Changing an antibody interface with the RNA polymerase omega subunit

The target is DNA-directed RNA polymerase subunit omega from Planctomycetota: MNYKSLDTLINQVGGPLRLTTLIISRARQLTKKAEPYIETEIDDPVEIAFAELMQNKIMLNDEEKK

The starting binder is an antibody Fv: VH: QVQLVQSGAEVKKPGSSVKVSCKASGGTYSNLAISWVRQAPGQGLEWMGWIILKRGTTNYAQKFQGRVIITADESSNTAYMELNSLKSEDTAVYYCAKMEQKAIDSFIVIFEPLLDIWGQGTMVTVSS VL: DIVLTQTPLSLPVSLGDQASISCRSSQSVVKYAGDPLLHWYLQKPGQSPKLLIYKASNRASGVPDRFSGSGSGTDFTLKISRVEAEDLGVYFCSQDDEYNRQTFGAGTKLELK

Predicted structure:
């Protein structure tokens, strides 16, 4: 797992707890065989979730920002 | 219904800069993202870059890297595109367009750069 | 950089004709969940572009079923089964890469003979 841009990802998502929620929720979906939103040979669900975020494919659903 | 309204036409001299605004109004937004595309007279479409307003995340086309600055004011749902060191070949209509977002569940939104809502365009003319 | 090559650049038609527009990518178009990220826009004279077909074959809201898209890999096609006057204009294909960077084809002008 590459963590070089962790601070960047925390800022992108809006906080460390928000990042944790996003990654865990997405990794759980991928573990249940959800299809990745990146083309990858990576098998690890957590690494896939980070890659999806790094490529701006996913973000946390922020329904309260209406 | 979301609408994008852009600032008015501008006439600029070579070497100067232009800053075009794009305000989203109407409808309800979460995670607004705006793409900028230009079209020289009689020519095709050319992507310049996009911004996700909430966190200011940007991505620029390589051709414009170093000359374009895309910014946002989330509080007013407004994106800005600034193009520096203008040349006559920068004469074009500059469009903003809203990028599509889709919630896949209660926690995760996917980001799809489909441009389904376009602003009216802003003519920028660069002449001496 | 990826290049999208549209053919033909100009397509003269009579109303009622079938029209076919090709978009060829210099590299295989990225797919997500089985869907190629290749889209078609129509720009009518004096208007902003409008989304017509997304992910190769899906019609955008309000687009008549006489429009259809197909293709995979590097070769994509937009077809109009019976051209109407409102269909005239310039058609652009576009693709998104793995970082959501966009590329447009040069356009195909659909015009009356």
């Amino acid at each position: 797992m590459n963590y070089k841009s962790l601070d960047t990802l925390i800022n992108q998502v809006g906080g460390p707890l928000r990042l944790t929620t996003l990654i865990i929720s997405r990794a759980r979906q991928l573990t249940k065989k959800a299809e990745p939103y990146i083309e990858t040979e990576i098998d690890d669900p957590v690494e896939i979730a980070f890659a999806e975020l790094m490529q701006n494919k996913i973000m946390l659903n922020d329904e309260e920002k209406k | 219904q979301v609408q994008l309204v852009q600032s008015g036409a501008e006439v600029k001299k070579p070497g100067s800069s232009v800053k075009v605004s794009c305000k989203a109004s109407g409808g309800t937004y979460s995670n607004l993202a705006i793409s900028w595309v230009r079209q020289a007279p009689g020519q095709g479409l050319e992507w310049m870059g996009w911004i996700i307003l909430k966190r200011g995340t940007t991505n620029y086309a390589q051709k414009f890297q170093g000359r374009v600055i895309i910014t946002a004011d989330e509080s007013s749902n407004t994106a800005y595109m600034e193009l520096n060191s203008l040349k006559s070949e920068d004469t074009a209509v500059y469009y903003c367009a809203k990028m599509e977002q889709k919630a896949i569940d209660s926690f995760i939104v996917i980001f799809e750069p489909l441009l389904d809502i376009w602003g009216q365009g802003t003519m920028v003319t660069v002449s001496s | 950089d990826i290049v999208l090559t549209q053919t033909p650049l100009s397509l003269p038609v009579s109303l009622g004709d079938q029209a076919s527009i090709s978009c060829r990518s210099s590299q295989s178009v990225v797919k997500y969940a089985g869907d190629p990220l290749l889209h078609w826009y129509l720009q009518k004279p004096g208007q902003s572009p409008k989304l017509l077909i997304y992910k190769a074959s899906n019609r955008a809201s309000g687009v008549p079923d006489r429009f259809s898209g197909s293709g995979s890999g590097t070769d994509f096609t937009l077809k109009i089964s019976r051209v109407e006057a409102e269909d005239l204009g310039v058609y652009f294909c576009s693709q998104d890469d793995e970082y959501n960077r966009q590329t447009f084809g040069a356009g195909t002008k659909l015009e009356l003979k």

Heavy and light chain residues carry the prefixes H: and L:, target residues carry none, and numbering is sequential along each chain. Every structure and outcome here comes from computation, with nothing measured.

The site combines a strand and its flanking loops, from N56 to E63, a helical face around L22, S25 and Q29, and a loop bearing Y37. In CDR-H3, the backbones of H:F107, H:V109 and H:F111 hydrogen-bond to those of N61, M59 and K57. Each variant is built on and compared with the running best, initially the starting design.

The first variant changes I to L at position H:104, in CDR-H3, where isoleucine grazes R26, Q29 and Y37. The predicted effect is neutral. Leucine rests against Y37, apparently an even trade between similar hydrophobic side chains.

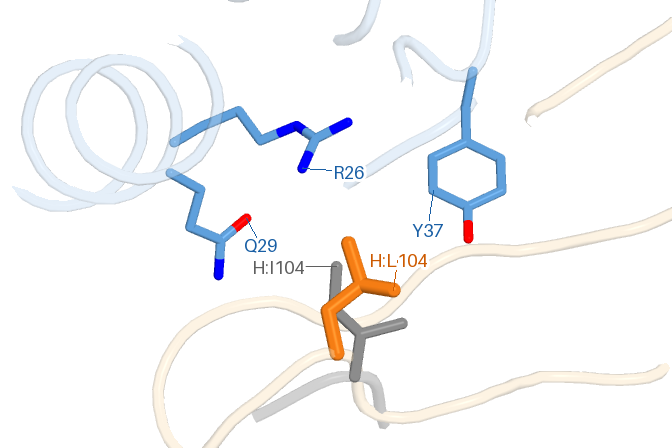
I to L at H:104 near R26, Q29 and Y37, with the old side chain gray, the new orange and target residues blue. The close-ups each come from a single predicted structure, whose polar contacts are dashed; some don't hold up in repeat predictions, and the text doesn't count them.

The next variant changes that same I to N at position H:104, and G to S at position L:34, a CDR-L1 residue without steady target contact. Predicted binding holds level. Asparagine hydrogen-bonds to Q29 while serine finds no lasting partner, suggesting that H:104 also accepts a polar group.

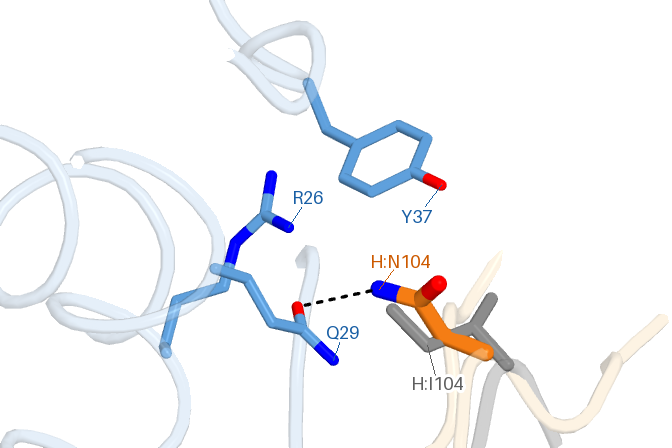
I to N at H:104, with R26, Q29 and Y37.

Changing Y to G at position L:32 removes a CDR-L1 side chain that contacts Y37, I38 and K57 and hydrogen-bonds to K57. The predicted effect is neutral, but the modelled pose is too uncertain to show that the ring is dispensable.

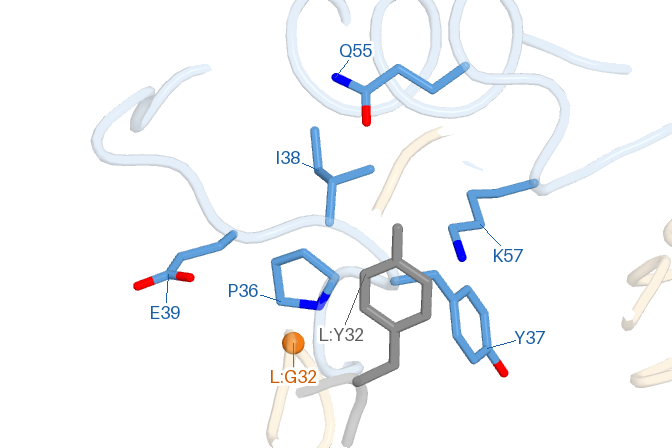
Y to G at L:32, with Y37, I38 and K57.

Changing F to Y at position H:111 adds a hydroxyl to the residue paired with the K57 backbone. This variant is expected to be a stronger binder and becomes the running best. Tyrosine keeps the pairing and takes over contact with M59 from H:N31, while H:S30 and H:N31 gain hydrogen bonds along N61 to E64. These gains may outweigh a lost salt bridge between H:K54 and D62.

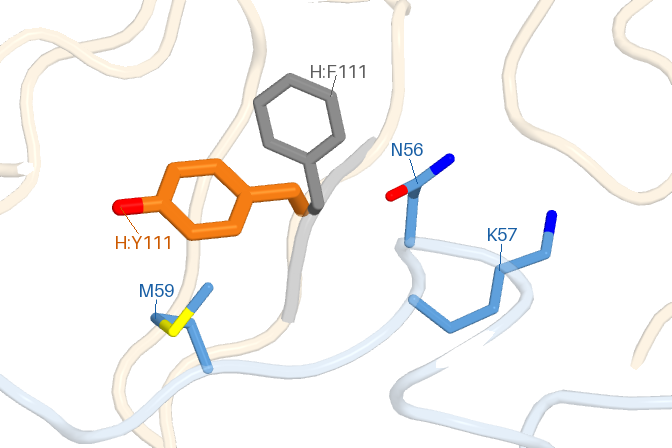
F to Y at H:111, with K57 and M59.

In CDR-H1, S to G at position H:30 removes a serine that touches E63 and hydrogen-bonds to the backbones of D62 and E64. The predicted effect is strongly positive, and the change is kept. The glycine backbone and H:T28 now hydrogen-bond to E63, and H:R55 reaches M59. Glycine's small size and flexibility probably let the target loop settle differently.

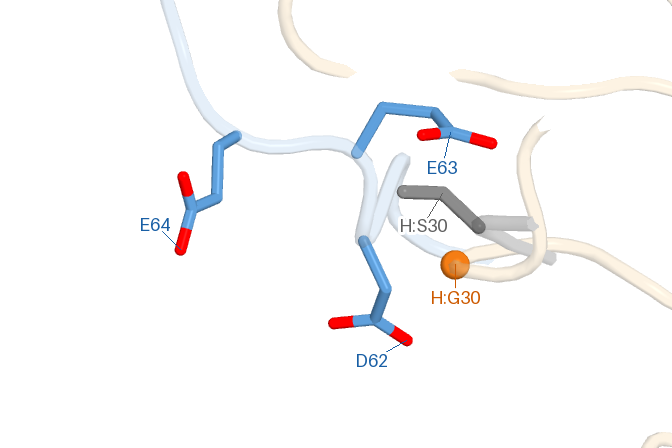
S to G at H:30, with D62, E63 and E64.

Changing G to K at position H:30 puts a long, positive side chain on the backbone that holds E63. A much weaker binder is expected. Lysine only brushes D62, H:T28 releases E63, and H:R55 loses its M59 contact and a salt bridge to D62. Fit seems to matter more here than complementing the acidic loop's charge.

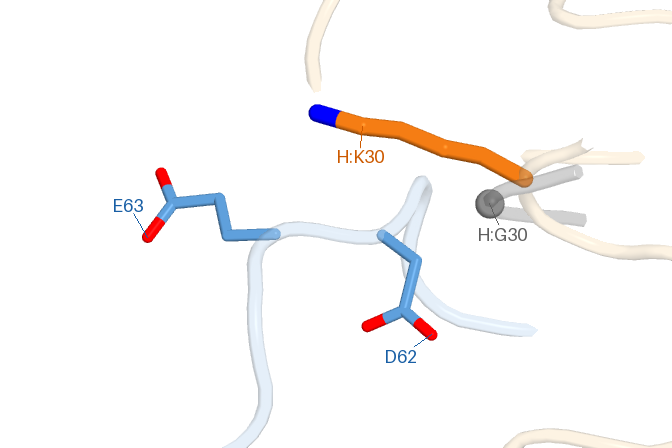
G to K at H:30, with D62 and E63.

In CDR-H3, I to T at position H:108 replaces a side chain nestled among L22, S25, R26 and I58. Predicted binding is essentially unchanged. Threonine retains L22 and I58, and a new hydrogen bond from H:D105 to S25 may offset the reduced packing.

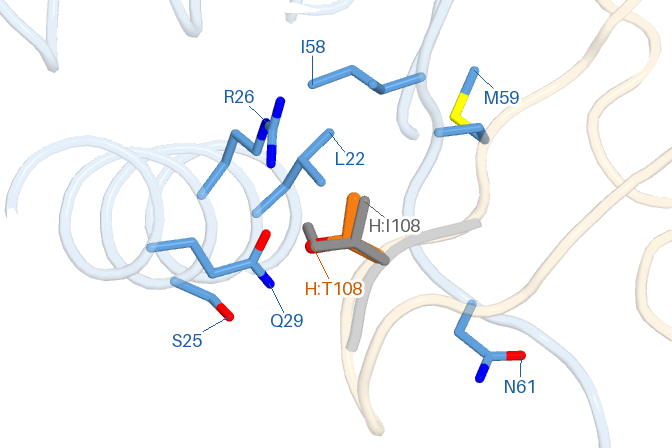
I to T at H:108, with L22, S25, R26 and I58.

Next door, V to G at position H:109 strips the side chain from a residue that pairs with the M59 backbone and lies against M59 and N61. The predicted effect is strongly negative. No reliable pose emerges, so the reason is conjecture: branched valine favors an extended strand, whereas glycine loosens it and offers little packing surface.

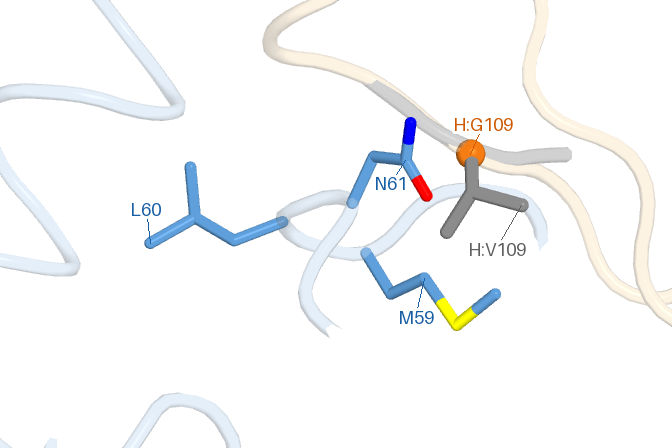
V to G at H:109, with M59, L60 and N61.

Another variant changes that V to M at position H:109, along with I to M at position H:110, which leans on Y37. It is expected to be a much weaker binder. Backbone pairing and the Y37 contact survive, but H:M109 and H:R55 lack packing against M59, and H:G30 releases E63. Losing strand-favoring branched side chains may be responsible, though neither change is isolated.

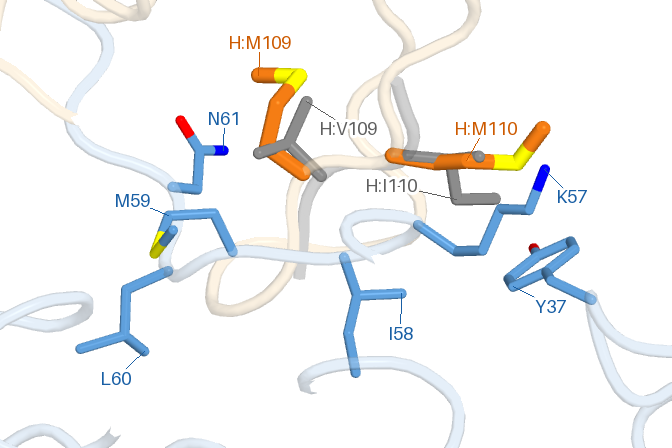
V to M at H:109 and I to M at H:110, with Y37, M59 and N61.

Changing T to F at position H:28 removes a hydrogen-bond partner of E63. With it comes R to M at position H:55, in CDR-H2, where arginine touches M59 and pairs with D62 but sits near the like-charged R18. The predicted effect is negative. Phenylalanine meets E64 and K65, methionine meets Q12 and V13, and H:G30 loses its bond to E63. The lost polar contacts plausibly cost more than relieving the repulsion gains.

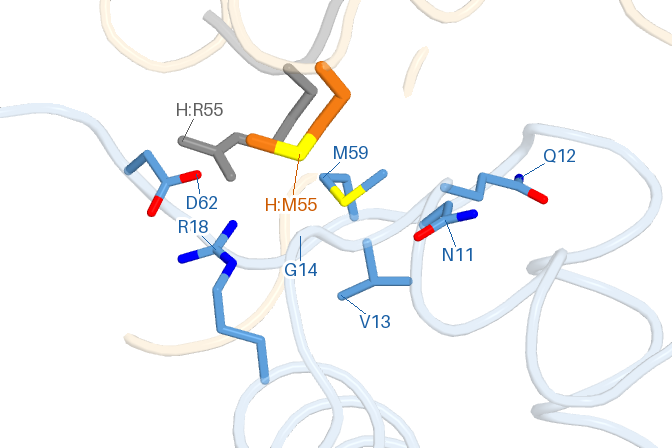
R to M at H:55, with Q12, V13, R18, M59 and D62.

The following variant changes I to V at position H:108, against L22, S25, R26 and I58, and I to V at position H:110, against Y37. The predicted effect is positive, and both changes join the running best. The valines touch the same residues, so contacts do not explain the gain. Together they may fit more easily while remaining branched.

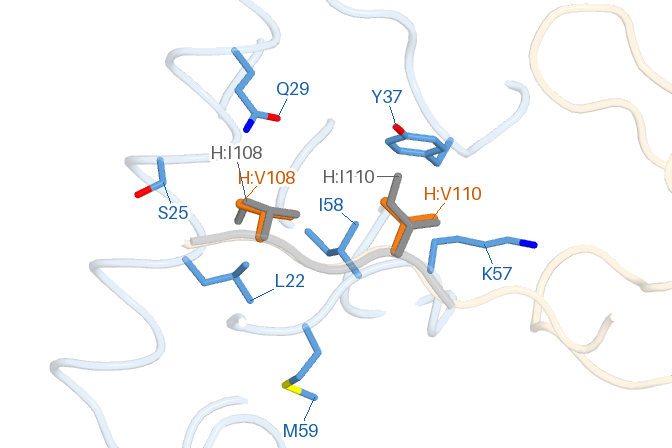
I to V at H:108 and H:110, with L22, S25, Y37 and I58.

Next, S to P at position H:106 accompanies D to Y at position L:97, in CDR-L3. The old residues lightly touch N61 and K57, respectively. A weaker binder is expected. The proline backbone hydrogen-bonds to N61 and tyrosine to E39, but H:D105 releases N61, and H:V109 and H:Y111 lose their packing against M59, perhaps the greater cost.

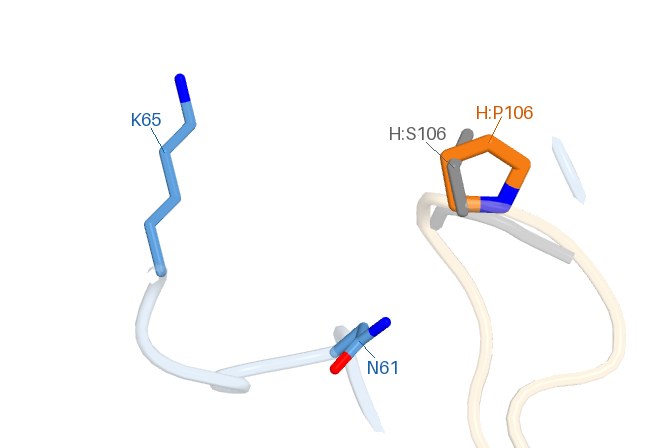
S to P at H:106, with N61 and K65.

In CDR-L1, A to G at position L:33 removes a methyl group that rests on E35. The predicted effect is neutral. Glycine only skims E35, suggesting that this contact contributes little.

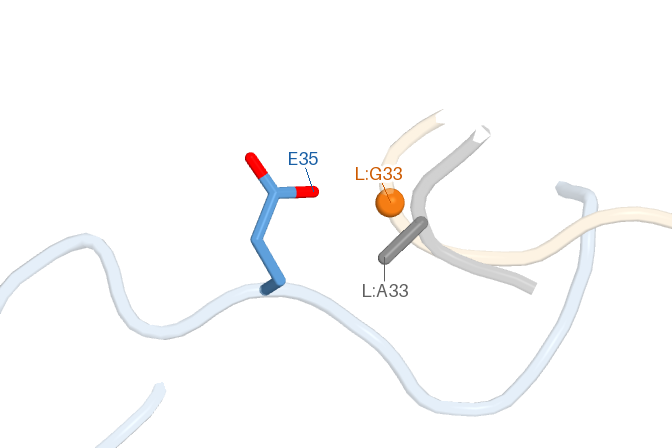
A to G at L:33, with E35.

Changing Y to A at position H:111 removes the ring lying over M59. This variant is expected to be a much weaker binder. Backbone pairing with K57 persists, but H:T28 and H:N31 lose hydrogen bonds to E63 and N61. H:N31 and H:Q101 now touch M59, yet apparently cannot substitute for the ring.

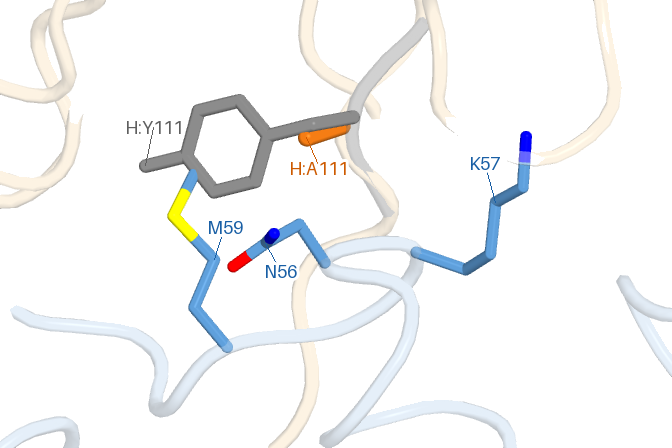
Y to A at H:111, with K57 and M59.

In CDR-H1, T to N at position H:28 exchanges the hydroxyl bonded to E63 for an amide. Predicted binding stays about the same. Asparagine touches E63 without the hydrogen bond, so that bond alone seems inessential.

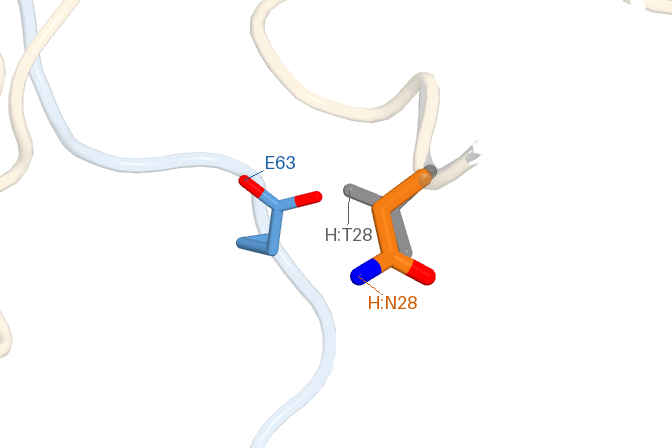
T to N at H:28, with E63.

The change of S to P at position H:106, where serine grazes N61, now comes alone. Its predicted effect is neutral. Proline gains a backbone hydrogen bond to N61 as H:D105 loses its own, apparently an even exchange. This implicates L:Y97, alone or in combination, in the earlier paired result.

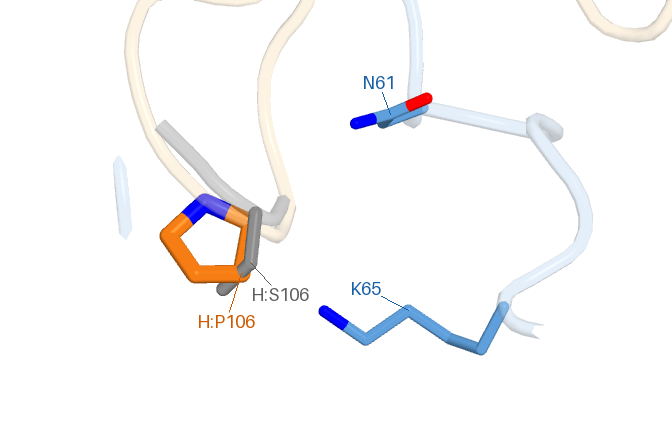
S to P at H:106, with N61 and K65.

In CDR-L3, D to Y at position L:97, beside K57, is combined with Y to L at position L:99, which contacts Q55 and hydrogen-bonds through its backbone to N56. The predicted effect is negative. L:Y97 just reaches E39 and leucine lies against N56, while L:K31 and L:N100 lose hydrogen bonds to E39 and N56, which may explain the decline.

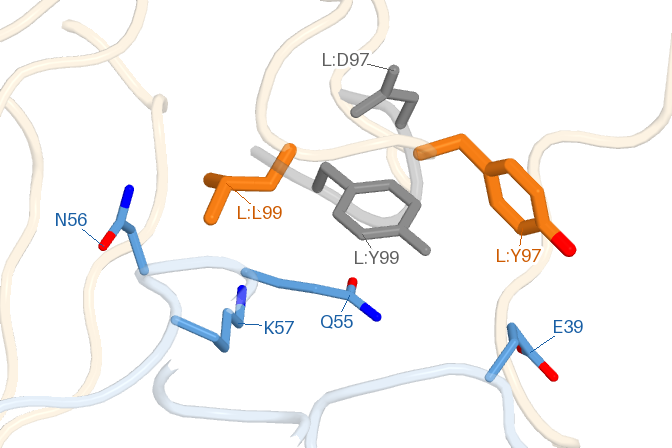
D to Y at L:97 and Y to L at L:99, with E39, Q55, N56 and K57, and the old binder overlaid on the new pose.

Another variant pairs D to Y at position L:97, beside K57, with I to L at position H:104, which now contacts Q29 and Y37. It is expected to be a weaker binder. Leucine keeps only Y37, tyrosine brushes E39, and light chain hydrogen bonds to E39 and K57 disappear. Since the leucine was neutral earlier and every variant with L:Y97 fares worse, the bulky tyrosine is the likelier cause, although it is never tested alone.

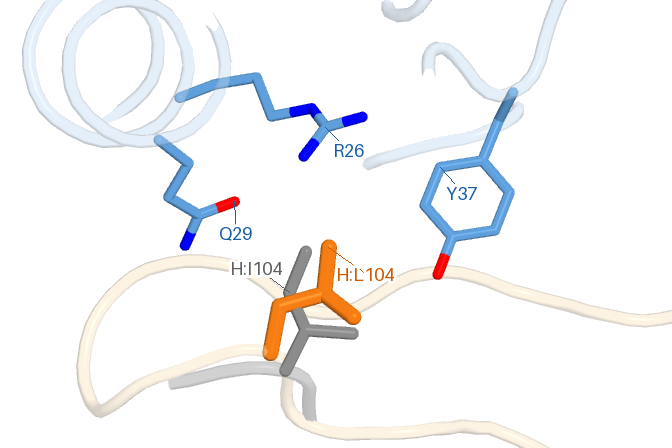
I to L at H:104, with R26, Q29 and Y37.

The overall best design carries H:G30, H:V108, H:V110 and H:Y111. It is expected to be a much stronger binder than the start, and its interface is modelled with confidence.

Its sequence is: VH: QVQLVQSGAEVKKPGSSVKVSCKASGGTYGNLAISWVRQAPGQGLEWMGWIILKRGTTNYAQKFQGRVIITADESSNTAYMELNSLKSEDTAVYYCAKMEQKAIDSFVVVYEPLLDIWGQGTMVTVSS VL: DIVLTQTPLSLPVSLGDQASISCRSSQSVVKYAGDPLLHWYLQKPGQSPKLLIYKASNRASGVPDRFSGSGSGTDFTLKISRVEAEDLGVYFCSQDDEYNRQTFGAGTKLELK

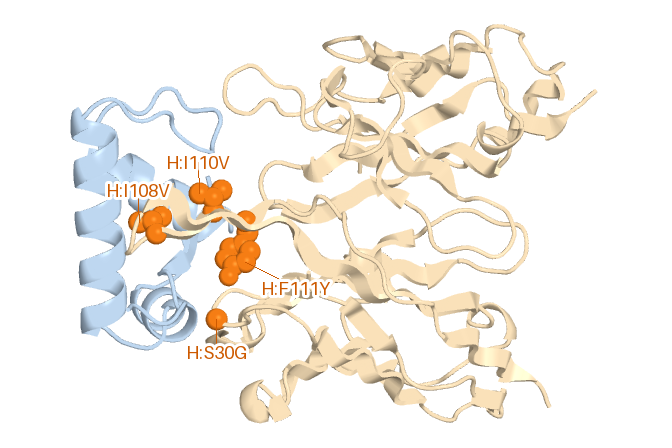
The final complex, with the target pale blue, the binder pale orange and side chains that differ from the start as orange spheres.

For this target, the predictions favor a CDR-H3 strand paired with the backbone from K57 to N61. They prefer compact, branched valines at H:108 to H:110, facing the helix, M59 and Y37 in turn, and tyrosine at H:111 over M59. Glycine is favored at H:30, where the backbone meets E63, while H:28, H:104, H:106 and L:33 tolerate some variation. The predictions argue against lysine at H:30, glycine at H:109, alanine at H:111, paired methionines at H:109 and H:110, phenylalanine at H:28 together with methionine at H:55, and probably tyrosine in place of the small, acidic L:D97.